# Fitting a nanobody to the helical face of a Fic protein

The surface covered by this nanobody was mostly helical, with leucines lying among charged and polar side chains, and stretches of backbone open to hydrogen bonding. It belonged to the target, a Fic family protein from Bacteroidota.

Target sequence: MLQWLKYFLTGIAQTSEEASMTLSKILELKNNLEKQIQTGWGRRANTALILLDYLFRNPVVHIKKIEEVSGLSFKTANNLASDFEKAGILKEMTGQSRNRIFVFETYVNLFK

Starting nanobody: EVQLVESGGGLVQAGGSLRLSCVASGITFSERNLAWYRQPPGNERDWVATIREDSPIYADSVKGRFTVSRDNAKNTLYLQMNSLEPEDTATYYCWDLSSFIWGQGTLVTVSS

Predicted complex (target, then binder):
């Protein structure tokens, strides 16, 4: 009885430690990217931070969702997506001119 | 395995210049998003510059003074720092957004 309890508690501790390490990396990634946007994107920073916050909850998006989240026109939302790609935050998965899908790849890779 | 090593830091007087290098192994630079960050003593890490392909972006505080570039044949990222000010004193790190890997940092001290 005592021996199986030790195994059980050890397993719980390992899972907790893994979750804590992943959360720490997520917070570091968020802080690093927020610093970039705040100090280099000028007047677009506030809108970009709104999209970034959404991406941490929903790391796979299509261009229409970017419009909805940011409150931008289609053209301005496409420019914002392009800025996120230029900064290395989003990567386009489809390579097509319509129904474009983007992935927050660095973030997704933290869960592998 | 990805490894990043920064070098070129040191003590310099205000108005001077330094060139930092970041050498990578285990990755191919040509398709990576690479960045310079810096951490002033006792402060949070700040973004300096990011380069994707040949398209650099800079923090407002360093525009016109710093230039980021890369040599893909040597897997080396560079930061040319001109017109240095005491506020530029920090440990400078390179970062690969894709692999979430940091170097060990190189200390730059700018004396007045």
């Amino acid at each position: 009885m005592l021996q199986w309890l030790k195994y059980f508690l050890t397993g719980i501790a390992q899972t907790s430690e893994e979750a804590s390490m992943t959360l720490s990396k997520i917070l570091e990634l968020k802080n690093n990217l927020e610093k970039q946007i705040q100090t280099g994107w000028g007047r677009r920073a506030n809108t970009a931070l709104i999209l970034l916050d959404y991406l941490f909850r929903n790391p796979v998006v299509h261009i229409k969702k970017i419009e909805e989240v940011s409150g931008l026109s289609f053209k301005t939302a496409n420019n914002l997506a392009s800025d996120f790609e230029k900064a290395g935050i989003l990567k386009e998965m489809t390579g097509q001119s319509r129904n474009r899908i983007f992935v927050f790849e660095t973030y997704v890779n933290l869960f592998k | 395995e990805v490894q990043l090593v920064e070098s070129g830091g040191g003590l310099v007087q205000a108005g001077g210049s330094l060139r930092l290098s970041c050498v990578a192994s285990g990755i191919t630079f040509s398709e990576r998003n690479l960045a310079w960050y810096r951490q002033p003593p006792g402060n949070e890490r700040d973004w300096v510059a990011t380069i994707r392909e040949d398209s650099p972006i800079y923090a407002d505080s360093v525009k016109g003074r710093f230039t980021v570039s890369r040599d893909n044949a040597k897997n080396t990222l560079y930061l040319q720092m001109n017109s240095l000010e005491p506020e530029d004193t920090a440990t400078y790190y390179c970062w690969d957004l894709s692999s979430f890997i940091w170097g060990q940092g190189t200390l730059v001290t700018v004396s007045s």

Every structure and binding effect described here was computed, and none was measured. Residues are numbered sequentially along each chain, not by an antibody scheme.

In the starting model, the nanobody's third binding loop, CDR3, laid W95, L97 and F100 across a patch that included target L29, N32, G88 and L110. CDR1 also touched target G88, while CDR2 met the adjacent E85 to A87. The framework took part too, forming salt bridges with target E28 and K35.

Each design added a mutation to the baseline, the best nanobody up to that point.

## 1. I57V

Put simply, I57V was predicted to make the nanobody stick less tightly. In CDR2, I57 had packed against target A87, whereas the shorter valine only grazed target Q36. Binder F100 also lost its contact with target E28. These changes did not establish the cause of the drop, and isoleucine stayed.

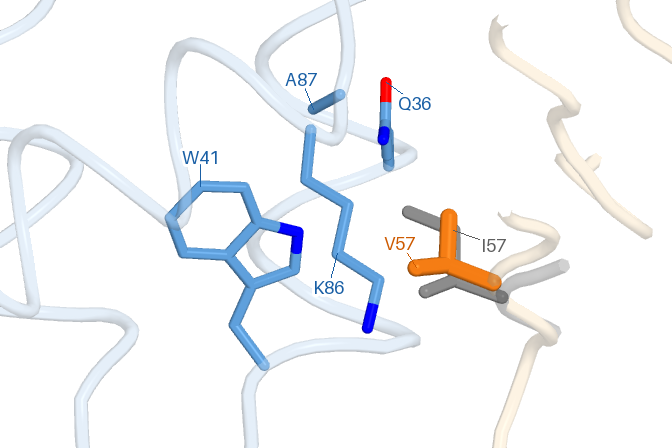
I57V near target Q36, W41, K86 and A87, with the old side chain in gray, the new one in orange and target residues in blue. Throughout, dashed lines are the polar contacts of just the one model drawn; the discussion ignores those that don't recur across predictions.

## 2. L97I

With L97I in place, the nanobody fell far below the baseline in predicted binding. L97 had rested against target G88, a loop residue with no side chain to shield its backbone. The isoleucine version could not be placed reliably on the target. The two residues are equal in size, so branching next to the backbone may have been the trouble. Leucine was retained.

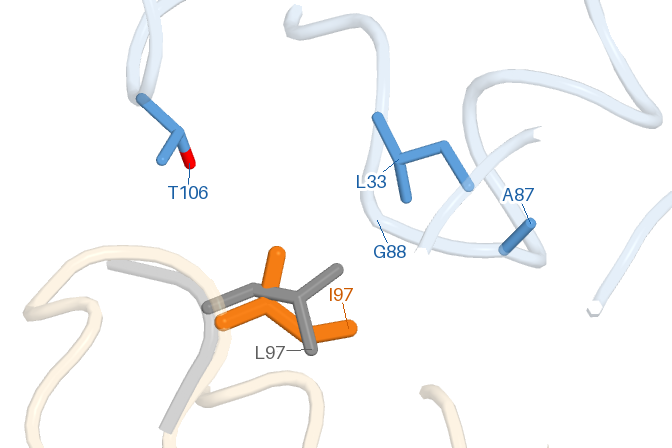
L97I overlaid on the earlier pose, with target L33, A87, G88 and T106.

## 3. L97T

When the nanobody took on L97T, the result was a large predicted loss of binding. Leucine's contact with target G88 gave way to a model with no dependable binding position. Threonine is polar and isoleucine is greasy, but both branch at the first side-chain carbon, which again suggested a problem of shape. The mutation was dropped.

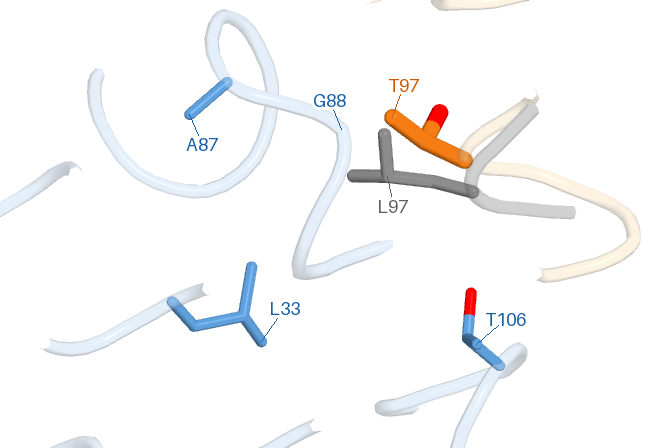
L97T overlaid on the earlier pose, with target L33, A87, G88 and T106.

## 4. F100W

As a result of F100W, predicted affinity decreased sharply. F100 had nestled among target K25, E28, L29 and L110, where the leucines and the carbon stems of the charged residues offered a nonpolar surface. Tryptophan left the complex uncertain, perhaps because its larger ring system did not fit there. Phenylalanine stayed.

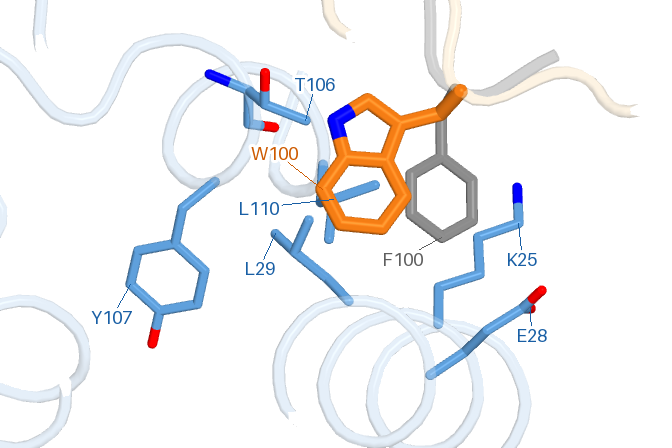
F100W overlaid on the earlier pose, among target residues including K25, E28, L29 and L110.

## 5. T50A

Our calculations indicated that T50A strongly disfavored complex formation. In CDR2, T50 had only brushed target Q36 and A87, yet the alanine version found no convincing way to sit on the target. Such light contacts did not explain so large an effect. The baseline kept threonine.

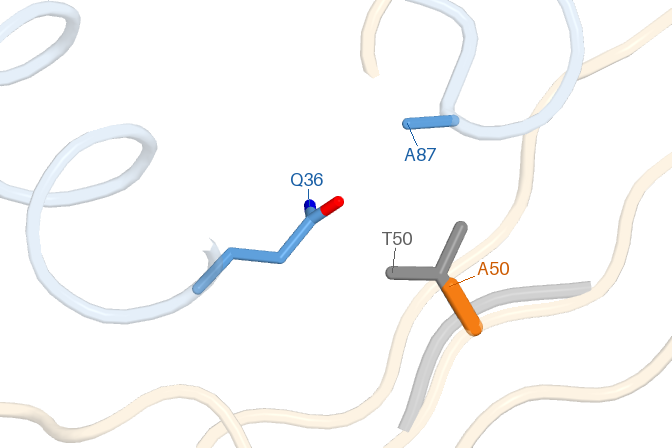
T50A overlaid on the earlier pose, with target Q36 and A87.

## 6. W95F

In short, W95F made the nanobody's modelled grip much weaker. W95 had lain against target L29 and N32, and with phenylalanine the complex no longer had a clear arrangement. An aromatic ring alone was apparently insufficient, so tryptophan's breadth or its ring NH may have mattered. The mutation was discarded.

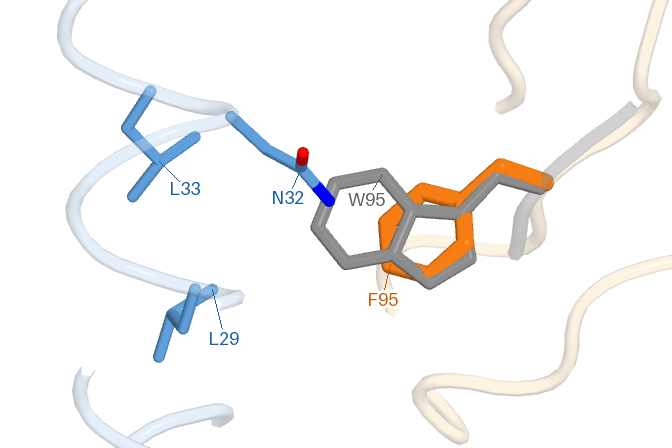
W95F overlaid on the earlier pose, with target L29, N32 and L33.

## 7. L97Q

With L97Q in place, the nanobody far outperformed the baseline in predicted binding. Where leucine had simply leaned on target G88, glutamine hydrogen-bonded to that residue's backbone and to target T106, against which it also packed. Its flexible stem and terminal amide seemed to reach polar partners that leucine could not use.

Elsewhere, binder W95 gained a hydrogen bond to target E28, and binder I57 gained contact with target Q36. Binder W47 and F100 lost their packing against target G40 and E28, respectively. L97Q became part of the baseline.

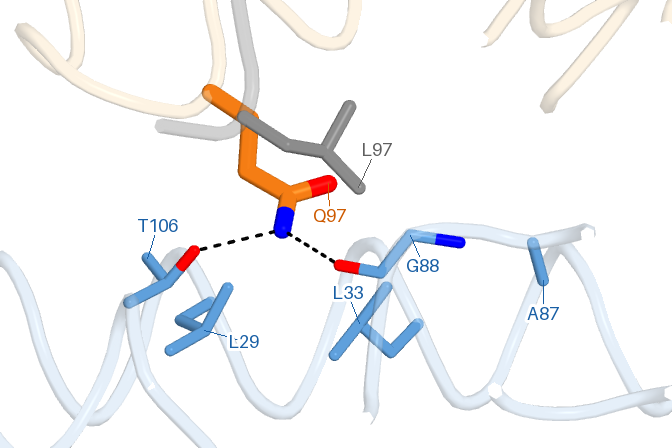
L97Q with target L29, L33, A87, G88 and T106.

## 8. W95S

Giving the nanobody W95S brought a large loss of computed binding. Tryptophan had been hydrogen-bonding to target E28 while packing against N32, and the serine version yielded no trustworthy complex. Serine can donate a hydrogen bond, but it probably lacked the reach and surface to stand in for the rings. W95 remained.

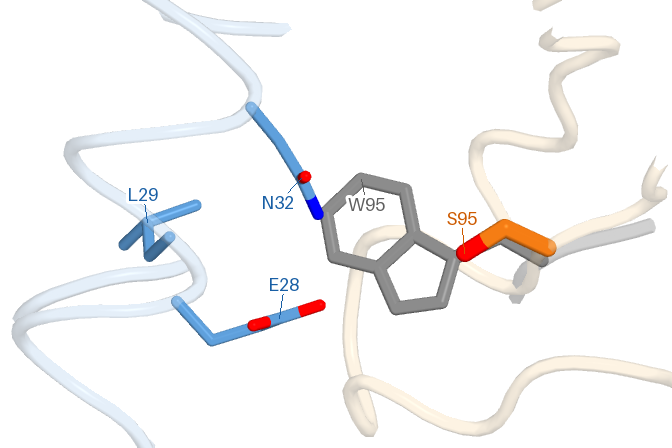
W95S with target E28, L29 and N32.

## 9. R52N

As a result of R52N, predicted affinity increased. In CDR2, arginine had hydrogen-bonded to the backbone of target E85. Asparagine preserved that bond and added packing against target G88, suggesting that a compact polar group suited this spot and that a positive charge was unnecessary.

Binder N33 also moved its hydrogen bond from the backbone of target G88 to that of A87, and binder W47 regained contact with target G40. R52N was carried forward alongside L97Q.

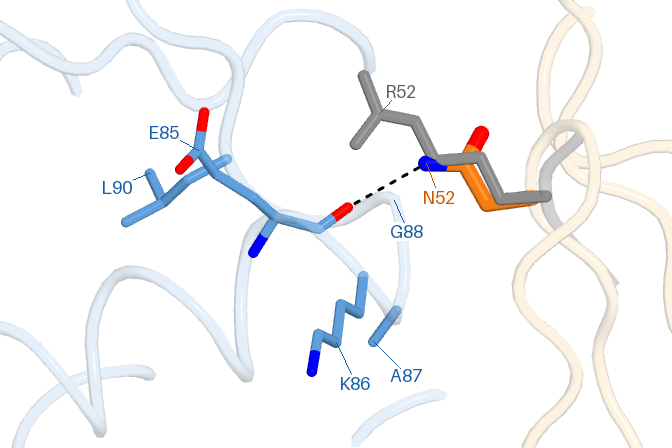
R52N with target E85, K86, A87, G88 and L90.

## 10. T50I

The calculations showed T50I strongly disfavoring the complex. In this baseline, T50 hydrogen-bonded to target Q36. With isoleucine, the nanobody adopted a different pose, in which the new side chain touched target V60 and V108. Replacing the hydroxyl with a bulkier hydrocarbon group may have made the original fit untenable. Threonine was kept.

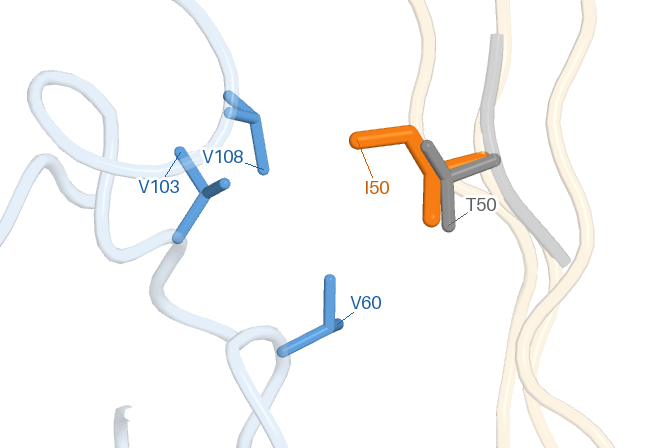
T50I with the old binder overlaid on the new pose, near target V60, V103 and V108.

## 11. S55Y

Put simply, S55Y left the nanobody predicted to stick about as tightly as before. In CDR2, serine had scarcely reached target K86, while tyrosine packed against it. Binder F100 also regained contact with target E28. Leaning on a flexible lysine may have been worth little, and the baseline kept serine.

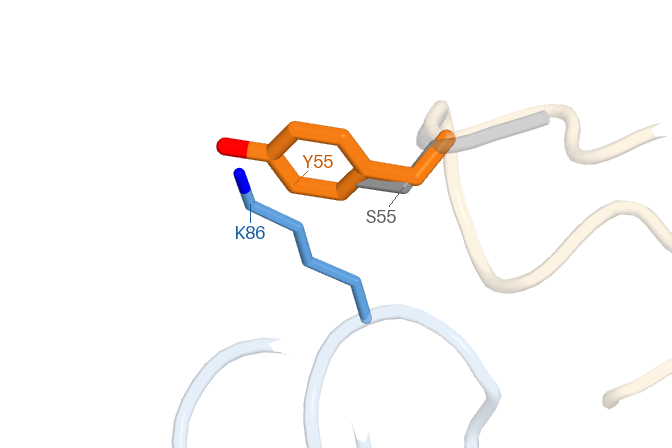
S55Y beside target K86.

## 12. I57F

Carrying I57F, the nanobody roughly matched the baseline in predicted binding. Isoleucine had packed against target Q36 and A87, and phenylalanine shifted this to K86 and A87. Binder N52 gained a hydrogen bond to the backbone of target K86 and packing against A87, while binder F100 picked up target E28. There seemed to be room for a ring, but the new contacts brought no clear benefit, so I57 stayed.

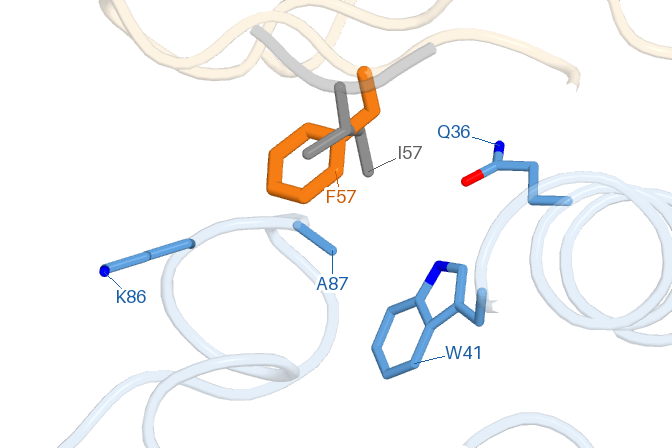
I57F with target Q36, W41, K86 and A87.

## 13. Q97N

When the nanobody took on Q97N, the result was a steep loss of predicted binding. Asparagine kept the hydrogen bond to target T106, but lost glutamine's bond to the G88 backbone and its packing against L29 and T106. The bond between binder W95 and target E28 disappeared too. With a stem one carbon shorter, the same amide apparently could not bridge the site. Glutamine was retained.

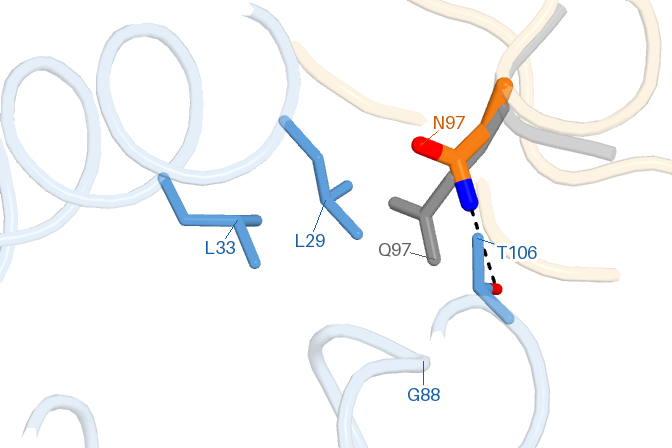
Q97N with target L29, L33, G88 and T106.

## 14. N33T

Following N33T, computed affinity rose. In CDR1, asparagine had hydrogen-bonded to the backbone of target A87, whereas threonine packed against target G88. Its compact, methyl-bearing side chain may have fitted the glycine more comfortably, although the contacts alone did not show why that outweighed a hydrogen bond. N33T joined R52N and L97Q in the baseline.

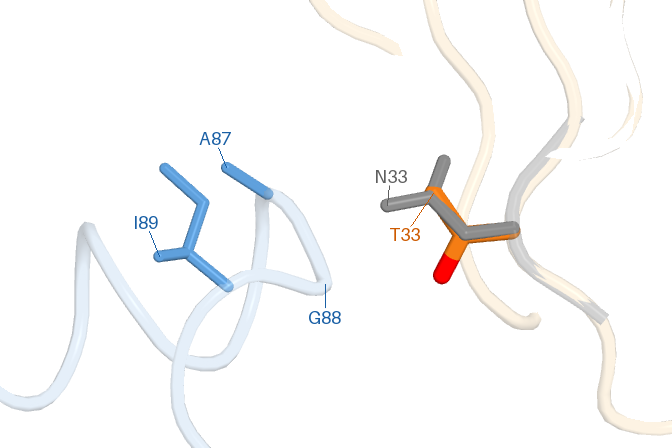
N33T with target A87, G88 and I89.

## 15. Q97M

Our calculations indicated that Q97M made complex formation much less favorable. Glutamine had hydrogen-bonded to target T106 and the G88 backbone, and the methionine version had no well-defined position on the target. Methionine is similarly long and unbranched but lacks the amide, which suggested that reach alone was not enough. Q97 stayed.

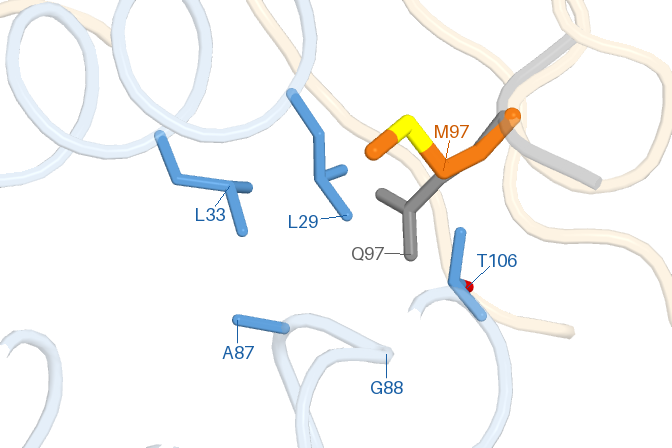
Q97M overlaid on the earlier pose, with target L29, L33, A87, G88 and T106.

## 16. I57N

In plain terms, I57N left the predicted grip about the same. Isoleucine's packing against target Q36 and A87 gave way to glancing contact with K86 and A87. Binder T50 lost its hydrogen bond to target Q36, while binder F100 gained contact with target E28. Close packing at position 57 therefore looked dispensable in this baseline, leaving the earlier valine result unexplained. The mutation was not adopted.

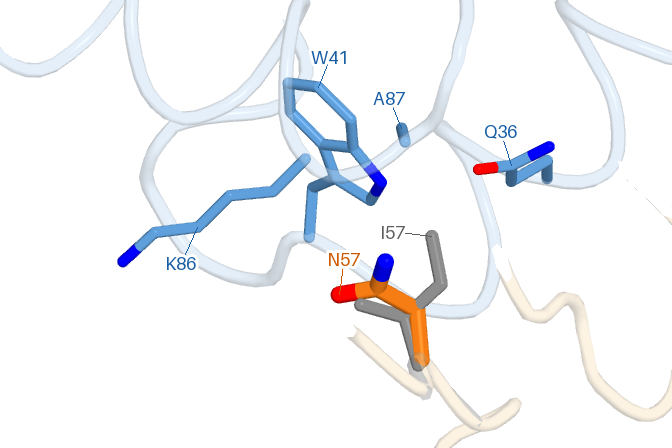
I57N with target Q36, W41, K86 and A87.

## 17. T50A

With T50A placed in the updated baseline, the nanobody again underperformed by a wide predicted margin. This time threonine had a hydrogen bond to target Q36 to lose, and alanine once more left the pose unresolved. That bond was unlikely to be the whole explanation, since I57N had shed it without clear cost and T50A had also fared poorly before it formed. Threonine may additionally have supported the shape of CDR2, and it was retained.

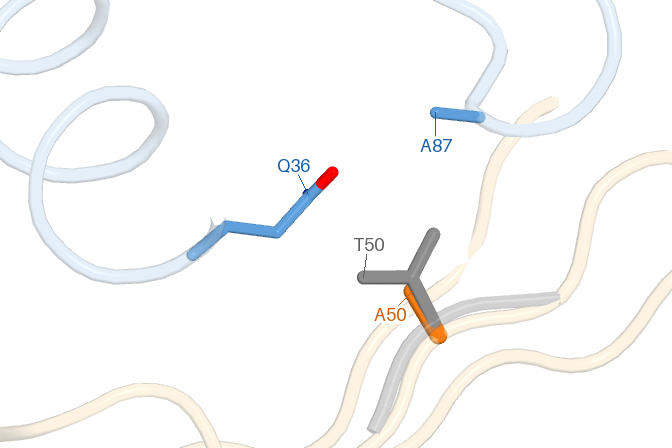
T50A overlaid on the earlier pose, with target Q36 and A87.

## The resulting nanobody

The best design overall was design 14, which combined N33T, R52N and L97Q. Its predicted binding was far better than that of the starting nanobody, and its interface was modelled with confidence.

Final sequence: EVQLVESGGGLVQAGGSLRLSCVASGITFSERTLAWYRQPPGNERDWVATINEDSPIYADSVKGRFTVSRDNAKNTLYLQMNSLEPEDTATYYCWDQSSFIWGQGTLVTVSS

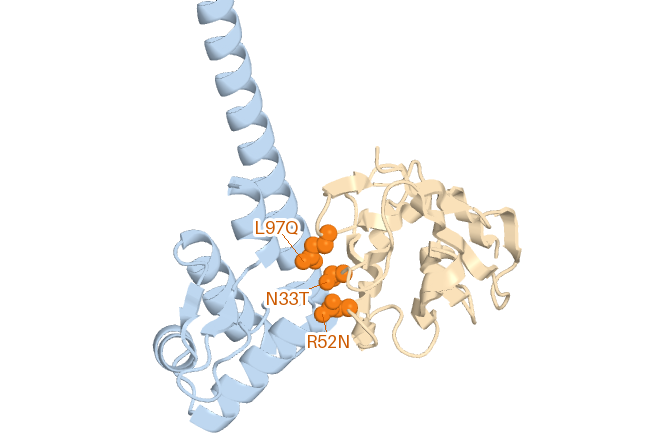
The whole final complex, with the target in pale blue, the nanobody in pale orange and the N33T, R52N and L97Q side chains as orange spheres.

## What this target wanted from a binder

The predictions favored side chains matched closely to the backbone around target G88. The largest gain came from glutamine at binder position 97, whose amide reached both that backbone and target T106. Nearby, compact residues did well, with asparagine at binder position 52 bonding to the target E85 backbone and threonine at binder position 33 resting against target G88.

Along the helices, the models favored keeping binder W95 against target E28 and N32, binder F100 against target K25, L29, T106 and L110, and binder T50 beside target Q36. Framework residues, including Y37, E44, W47, D60 and W102, covered the target from E28 to G40, although no mutation tested their importance.

The predictions argued against shrinking binder W95, enlarging F100, or replacing T50 with alanine or isoleucine. At binder position 97, they disfavored branching next to the backbone, a shorter amide and nonpolar methionine. Binder positions 55 and 57 were more forgiving, apart from valine at 57, but adding aromatic rings there brought no clear gain in predicted binding.